# Editing a minibinder against 4-hydroxyphenylacetate 3-monooxygenase

Target, 4-hydroxyphenylacetate 3-monooxygenase from Hyphomicrobiales: MARFAGHVHLITSDGAAGRRGTTVIAACSVSDDPPMVLVCLNRHNPNNQTIFDNGVFALNTLAAPHQALSQAFAGLGRMDQDERFALGEWTTLSTGSPVLKGAMAVFDCVVEDARDFATHRVLFGKVTGLATGDSLDPLIYFNRSYRS

Starting binder: GRFRYRDDDGNPFELTDEDAAEYLRLGRRLLRRMGPLAPAPVRRFIRALERHVRAVEEEEDEQ

Structure prediction before any mutation:
Amino acid sequence: MARFAGHVHLITSDGAAGRRGTTVIAACSVSDDPPMVLVCLNRHNPNNQTIFDNGVFALNTLAAPHQALSQAFAGLGRMDQDERFALGEWTTLSTGSPVLKGAMAVFDCVVEDARDFATHRVLFGKVTGLATGDSLDPLIYFNRSYRS
Amino acid sequence: GRFRYRDDDGNPFELTDEDAAEYLRLGRRLLRRMGPLAPAPVRRFIRALERHVRAVEEEEDEQ
């Protein structure tokens, strides 16, 4: 695993259960038509339950300048969610989920299906809104460290 | 039969053989897209599913 580079994403959600975000690497596109992504989240982490309960999310693909934001949403600094969100600038597209301004790409999704694979829940998101940013400099996680 | 599995936290997970076959199809799609970037517990679970489904299919073929 340490020898496999991963594009860093931020999954964000807002809805009836509240606003929450977390840093993820286990995410990818799975279909162009219909446009679908998947995300794997630890289902035993109670912080992810908000995302599951909302049933919507945005997947924000990060660029190199977002390393500090990524670290905050991964738990660095022991911030609460409002403090973490204050480190970025946000808008919305179609679901009400927070969309990071300046992200390389954003896939705004409605959860179409969810399946539990051991300790993780795999969310299958139908993309209902899409945004792209100008950066082509991805935030990568490789060999247990961030790369740009 | 049934598929029985215990995750890394010691929690039990159980599926019917029908559901196990469906989960394996989904797991193979996940692995094709993510490969080693899929979480290790998920990869182990899919591997265990594959062993179980294969064993069930072999038992049915022998009867």

All structures and outcomes here are computed predictions, untested by experiment.

## The helices and their connecting loop

When the first step changed the binder's tyrosine 5 to glutamate and leucine 26 to alanine, predicted binding declined sharply. Tyr5, in strand 1, had grazed target Ala118, while Leu26, in helix 1, had rested against target Arg115. The variant could not be placed reliably, perhaps because alanine was too short to replace that contact. The starting design remained the running best.

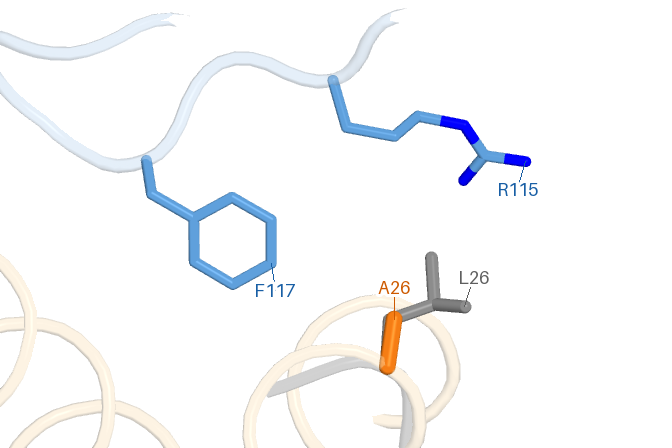
Leucine 26 to alanine on the earlier pose, with the old side chain gray, the new one orange, and target Arg115 and Phe117 blue. Dashes in these pictures mark polar contacts in a single prediction; the description keeps to bonds found in a majority of the models.

With proline 39 to arginine and phenylalanine 45 to serine, the binder was predicted to hold the target far less firmly. Loop residue Pro39 had nestled against target Ala26, Cys40 and His120, and Phe45, in helix 2, against target Phe117 and Ala118. No dependable pose emerged; both polar replacements probably suited these largely nonpolar patches poorly.

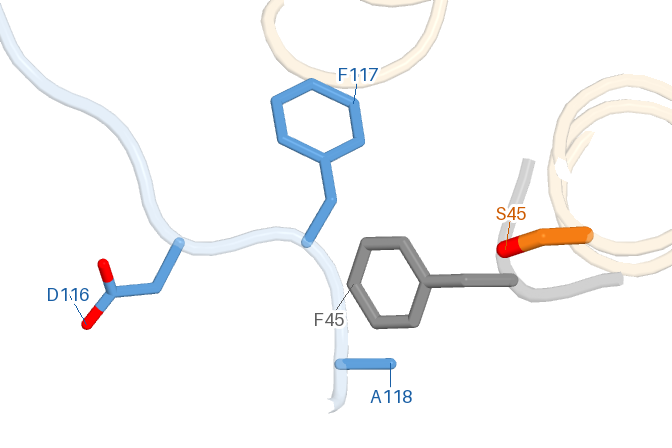
Phenylalanine 45 to serine on the earlier pose, near target Phe117 and Ala118.

With methionine 34 to leucine and phenylalanine 45 to tyrosine applied, modelled binding was reduced. Leu34, in helix 1, kept methionine's contacts with target Ala26, Ala27 and Cys28 and added target Leu38. Tyr45 touched the same residues as phenylalanine. The contacts did not explain the decline.

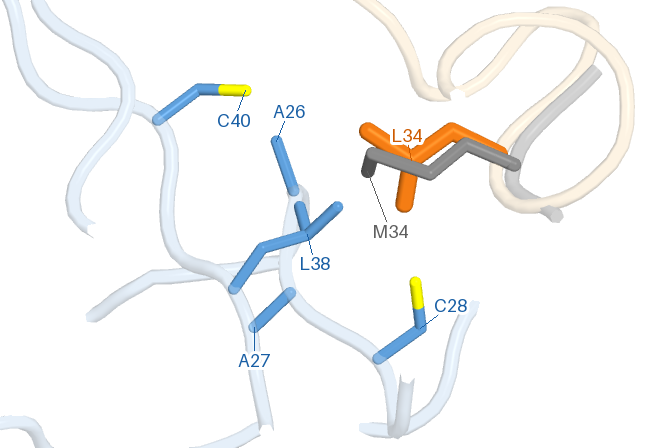
Methionine 34 to leucine, beside target Ala26, Ala27, Cys28 and Leu38.

## The strands and neighboring helices

Following phenylalanine 13 to leucine and proline 41 to arginine, predicted binding was greatly reduced. Phe13, in strand 2, had leaned on target Asp116, and Pro41, in helix 2, had skimmed target Ala118, Thr119 and His120. The new pose was uncertain. Losing either a broad aromatic ring or proline's backbone rigidity could have mattered.

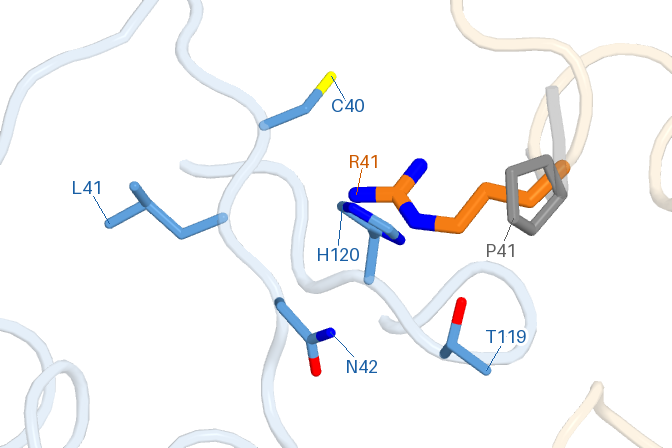
Proline 41 to arginine on the earlier pose, near target Thr119 and His120.

Against the running best, aspartate 9 to threonine and leucine 30 to asparagine lowered predicted affinity steeply. Loop residue Asp9 had only brushed target His44 and Thr119, but Leu30, in helix 1, had sat against target Leu38 and Val122. No clear pose was found, plausibly because those hydrocarbon side chains offer an amide no hydrogen bonds.

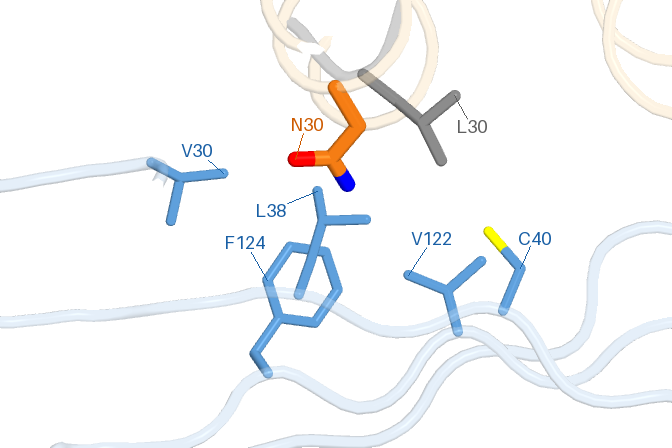
Leucine 30 to asparagine on the earlier pose, near target Leu38 and Val122.

When tyrosine 5 to serine and glutamate 22 to aspartate were introduced, predicted binding fell heavily. Neither new residue touched the target consistently. Glu22, in helix 1, had formed a salt bridge with target Arg115, and aspartate, one carbon shorter, apparently could not reach. Elsewhere, binder Asp7 paired with target Arg43, while binder Leu30 lost target Leu38.

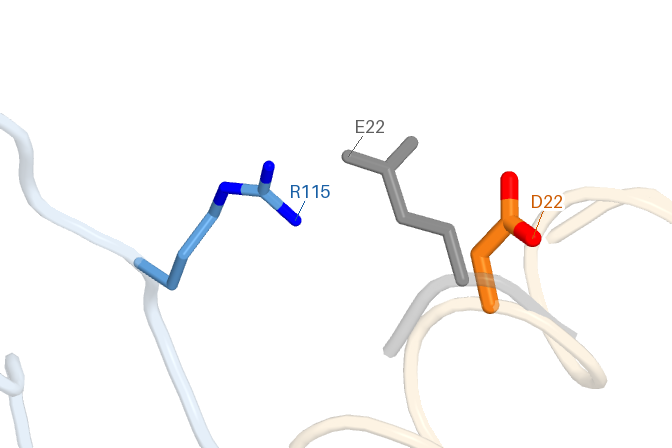
Glutamate 22 to aspartate, beside target Arg115.

## The helical face

With arginine 33 to histidine and phenylalanine 45 to tyrosine, the binder was predicted to hold the target more firmly, and this variant became the running best. In helix 1, His33 kept the contact with target Val30 but gave up arginine's contact with target Cys28 and its hydrogen bond to the target Ser29 backbone. Tyr45 stayed against target Phe117 and Ala118.

The gain may have come from adjustments elsewhere: binder Asp7 formed a salt bridge with target Arg43, Met34 reached target Cys40, and Phe13 moved from target Asp116 to Ala118. Neither edit could take sole credit, and Tyr45 had also appeared in a losing pair.

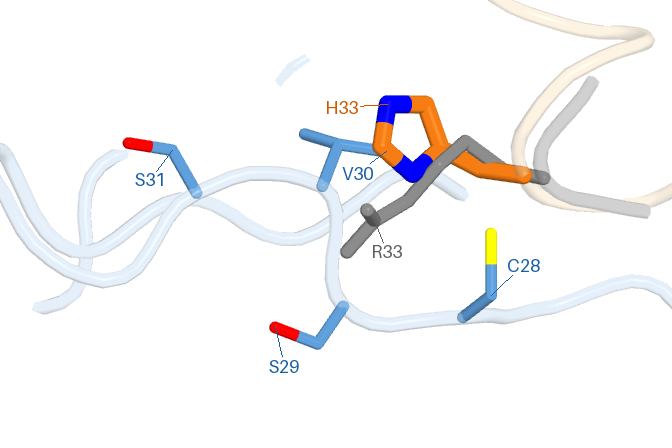
Arginine 33 to histidine, beside target Cys28, Ser29 and Val30.

With leucine 30 to lysine and leucine 37 to threonine applied, expected binding was much reduced. Leu30 had covered target Leu38 and Val122, and Leu37, in the loop, had lain over target Gly6. The variant had no trustworthy placement. Burying lysine's charge against nonpolar residues was one likely cost.

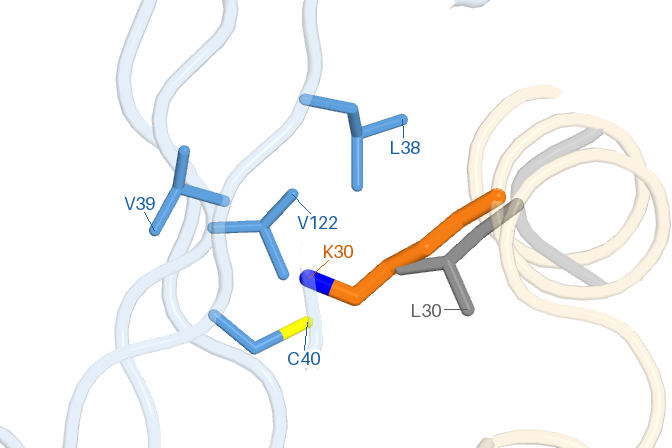
Leucine 30 to lysine on the earlier pose, near target Leu38 and Val122.

Following glutamate 22 to methionine and leucine 49 to methionine, predicted binding dropped a long way, and the pose was unresolved. In the running best, Glu22 had only grazed target Arg115, as had Leu49, in helix 2, target Phe117. Such light contacts explained little, though methionine did remove a negative charge near the arginine.

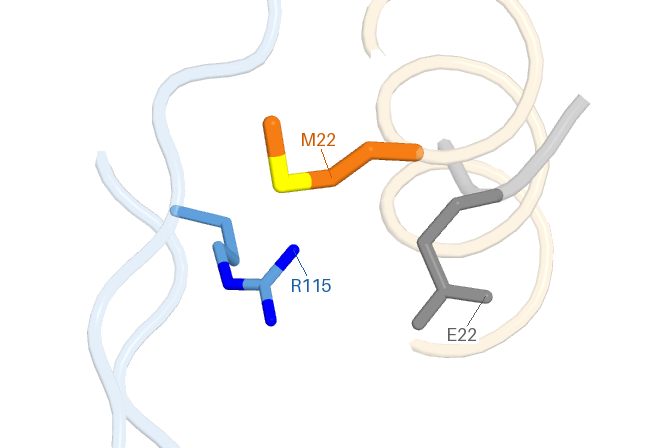
Glutamate 22 to methionine on the earlier pose, near target Arg115.

Relative to the running best, methionine 34 to alanine and tyrosine 45 to leucine lowered computed affinity greatly. Met34 had spanned target Ala26, Ala27, Cys28, Leu38 and Cys40, whereas alanine scarcely reached Cys28, probably leaving a gap. Leu45 retained target Phe117 and Ala118. Farther away, binder Asp7 lost its salt bridge and Asn11 its hydrogen bond to target His44.

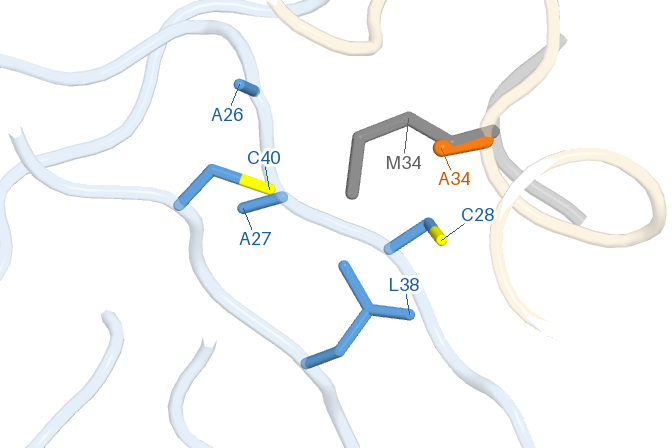
Methionine 34 to alanine, beside target Ala26, Ala27, Cys28, Leu38 and Cys40.

When leucine 30 to alanine and leucine 49 to phenylalanine were introduced, predicted binding declined sharply, with no reliable pose. Alanine was nonpolar but probably too small to cover target Leu38 and Val122. Phenylalanine may also have crowded a site where leucine had just skimmed target Phe117.

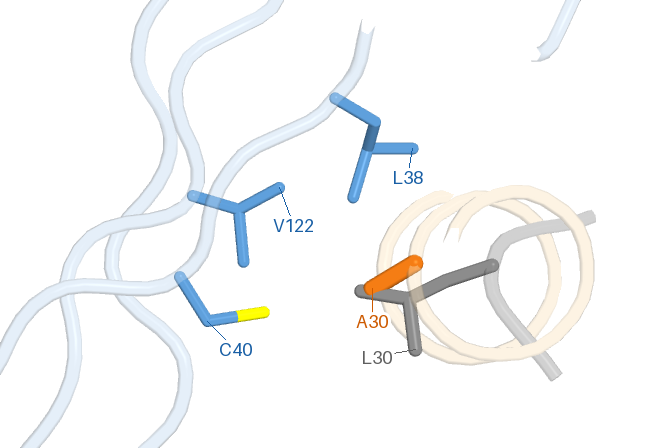
Leucine 30 to alanine on the earlier pose, near target Leu38 and Val122.

## The connecting loop and helix 1

With leucine 37 to tyrosine and proline 39 to alanine, the modelled binder held the target far less firmly. Tyr37 kept target Gly6, added target Phe4, Ile25 and Tyr141, and hydrogen-bonded to the Phe4 and Tyr141 backbones. Ala39, however, lost target Ala26 and Cys40 and only brushed target His120, while binder Asn11 lost its hydrogen bond. The new contacts apparently could not offset these losses.

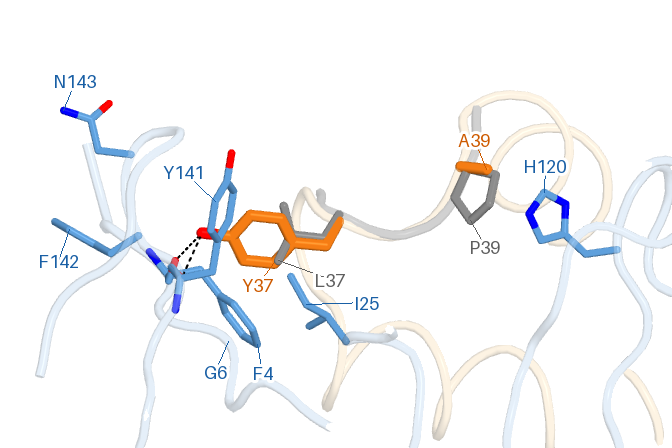
Leucine 37 to tyrosine and proline 39 to alanine, with the old binder laid onto the new pose, near target Phe4, Gly6, His120 and Tyr141.

With leucine 26 to isoleucine and leucine 30 to isoleucine applied, predicted binding was enhanced, giving a new running best. Ile26 kept target Arg115 and added target Phe117 and Phe124. Ile30 kept target Val122 and traded Leu38 for Phe117. Isoleucine matches leucine in size but branches nearer the backbone, a shape that seemed to fit these aromatic rings better. The two contributions were not separated.

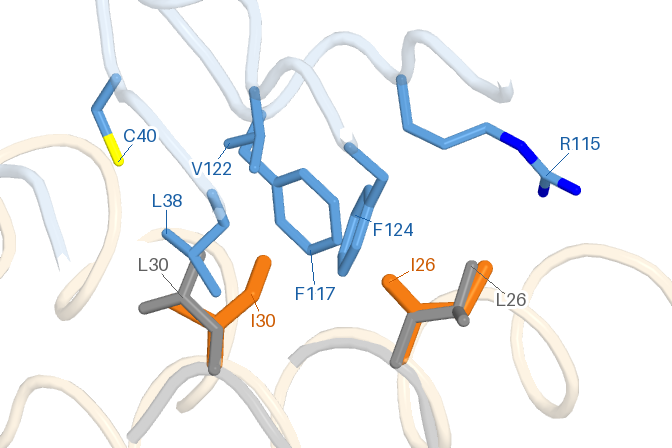
Leucines 26 and 30 to isoleucine, beside target Arg115, Phe117, Val122 and Phe124.

Following tyrosine 23 to glutamate and isoleucine 30 to valine, predicted binding was reduced. Tyr23, in helix 1, had lain against target Arg115 and Phe117; glutamate kept only Phe117, despite its charge being opposite to arginine's. The smaller binder Val30 touched target Phe124 instead of Phe117 and Val122. The salt bridge from binder Glu22 to target Arg115, present in this running best, also disappeared. Both edits removed nonpolar surface, which may have loosened the helix's fit.

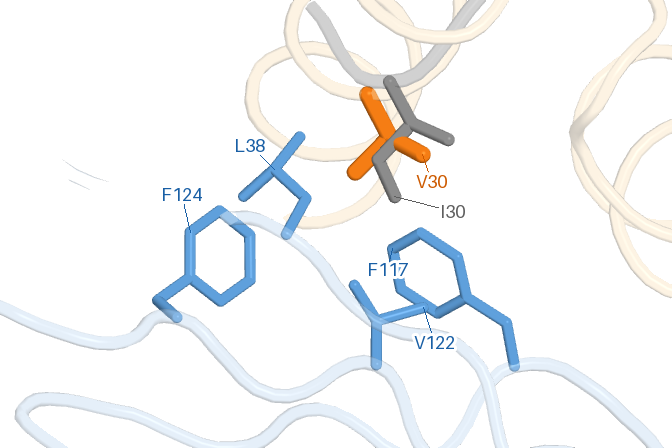
Isoleucine 30 to valine, beside target Phe117, Val122 and Phe124.

## The strands, loops and end of helix 1

With the running best as the baseline, tyrosine 5 to arginine and phenylalanine 13 to tyrosine lowered predicted affinity substantially. Arg5 exchanged a glancing contact with target Ala118 for contact with target Asp116 and a hydrogen bond to its backbone. But Tyr13 lost phenylalanine's hold on Ala118, binder Asp7 left target Ala118 and Thr119, and Asn11 lost its bond to target His44. The strands seemed to have been unseated.

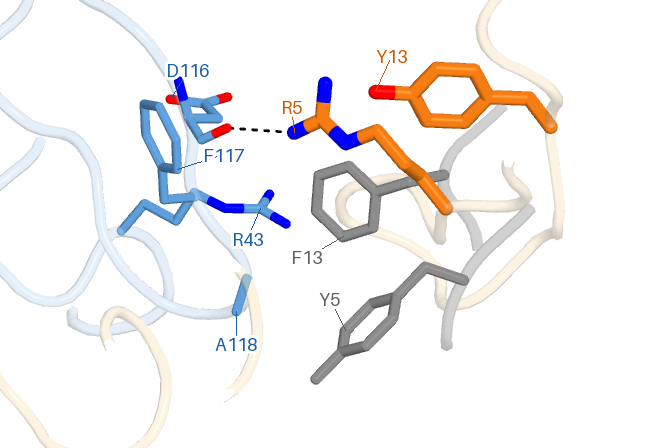
Tyrosine 5 to arginine and phenylalanine 13 to tyrosine, near target Asp116 and Ala118.

When tyrosine 5 to asparagine and proline 39 to methionine were introduced, computed binding fell steeply, and the pose was uncertain. Although nonpolar, methionine may have lacked the compact, rigid shape that fitted proline against target Ala26, Cys40 and His120. Tyr5 had touched target Ala118 only lightly, but its ring might have supported the binder's fold.

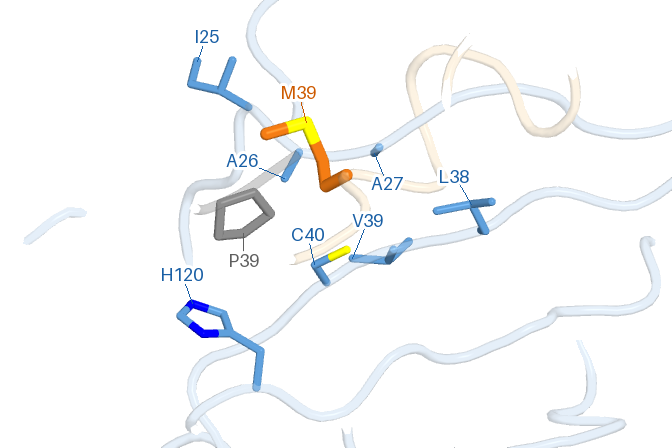
Proline 39 to methionine on the earlier pose, near target Ala26, Cys40 and His120.

With aspartate 9 to glutamate and proline 36 to threonine, the binder was predicted to hold the target much less firmly. Glu9 lost aspartate's faint contacts with target His44 and Thr119, while loop residue Thr36 still touched target Phe4, as proline had. The pose shifted, possibly because the loop was less constrained, and binder Glu22 lost its salt bridge.

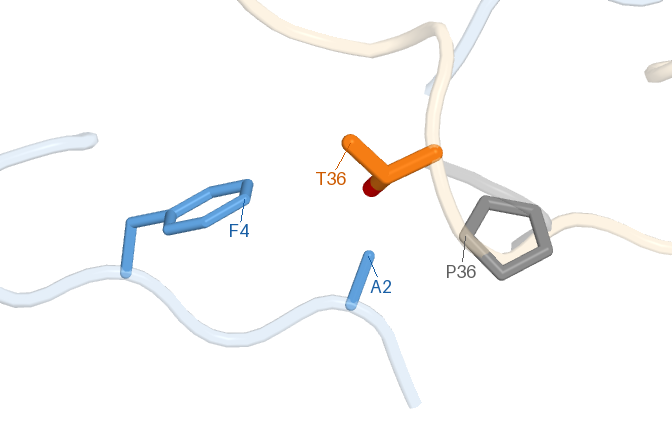
Proline 36 to threonine, with the old binder laid onto the new pose, near target Ala2 and Phe4.

With histidine 33 to arginine and methionine 34 to tyrosine applied, expected binding was greatly reduced, and no dependable pose emerged. His33 had touched target Val30. Arginine had been accommodated there in the starting design, so the likelier problem was tyrosine's rigid ring where flexible methionine had fitted among target Ala26, Ala27, Cys28, Leu38 and Cys40.

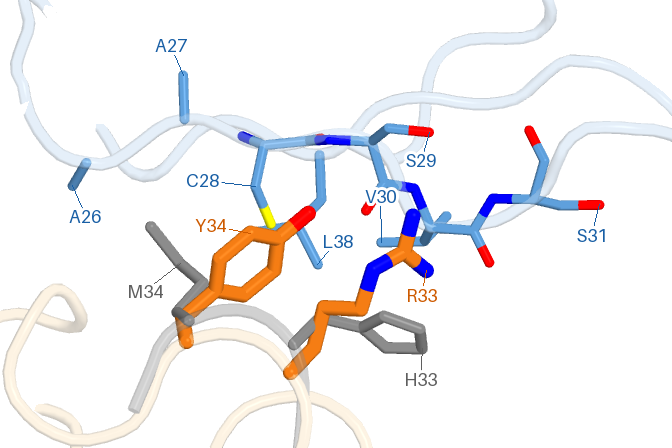
Histidine 33 to arginine and methionine 34 to tyrosine on the earlier pose, near target Cys28, Val30 and Leu38.

## The whole interface

The best design overall carried Ile26, Ile30, His33 and Tyr45. It had a confidently modelled interface and was predicted to bind far better than the start.

Final binder: GRFRYRDDDGNPFELTDEDAAEYLRIGRRILRHMGPLAPAPVRRYIRALERHVRAVEEEEDEQ

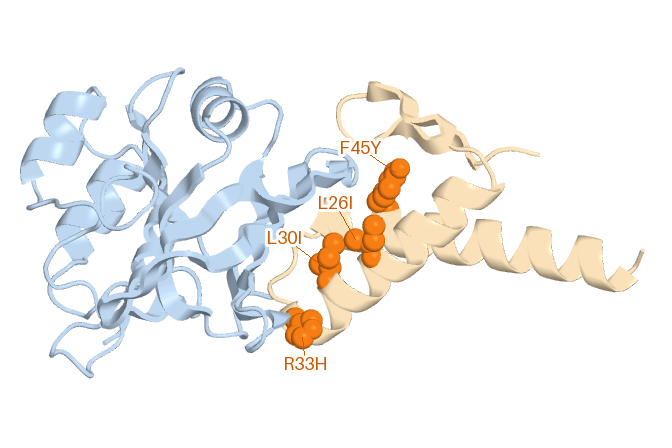
The final complex, with the target pale blue, the binder pale orange and the changed side chains as orange spheres.

The predictions favored close nonpolar coverage of target Phe117, supplied by binder Tyr23, Ile26, Ile30, Val42, Tyr45 and Ile46. They preferred isoleucine at binder positions 26 and 30, a long, flexible methionine at 34 and an aromatic ring at 45, with histidine accommodated at 33. In the loop they favored Pro36, Leu37 and Pro39, and in the strands Tyr5 and Phe13. Polar contacts completed the interface: binder Asp7 with target Arg43, Asn11 with target His44, and Glu22 with target Arg115.

Because edits came in pairs, the cautions for individual positions remained inferences. The predictions disfavored small or polar residues at binder position 30, alanine at 26 or 34, a bulky ring at 34, replacing the interface prolines, and shortening or neutralizing Glu22. They also disfavored gaining local hydrogen bonds at the expense of the existing fit.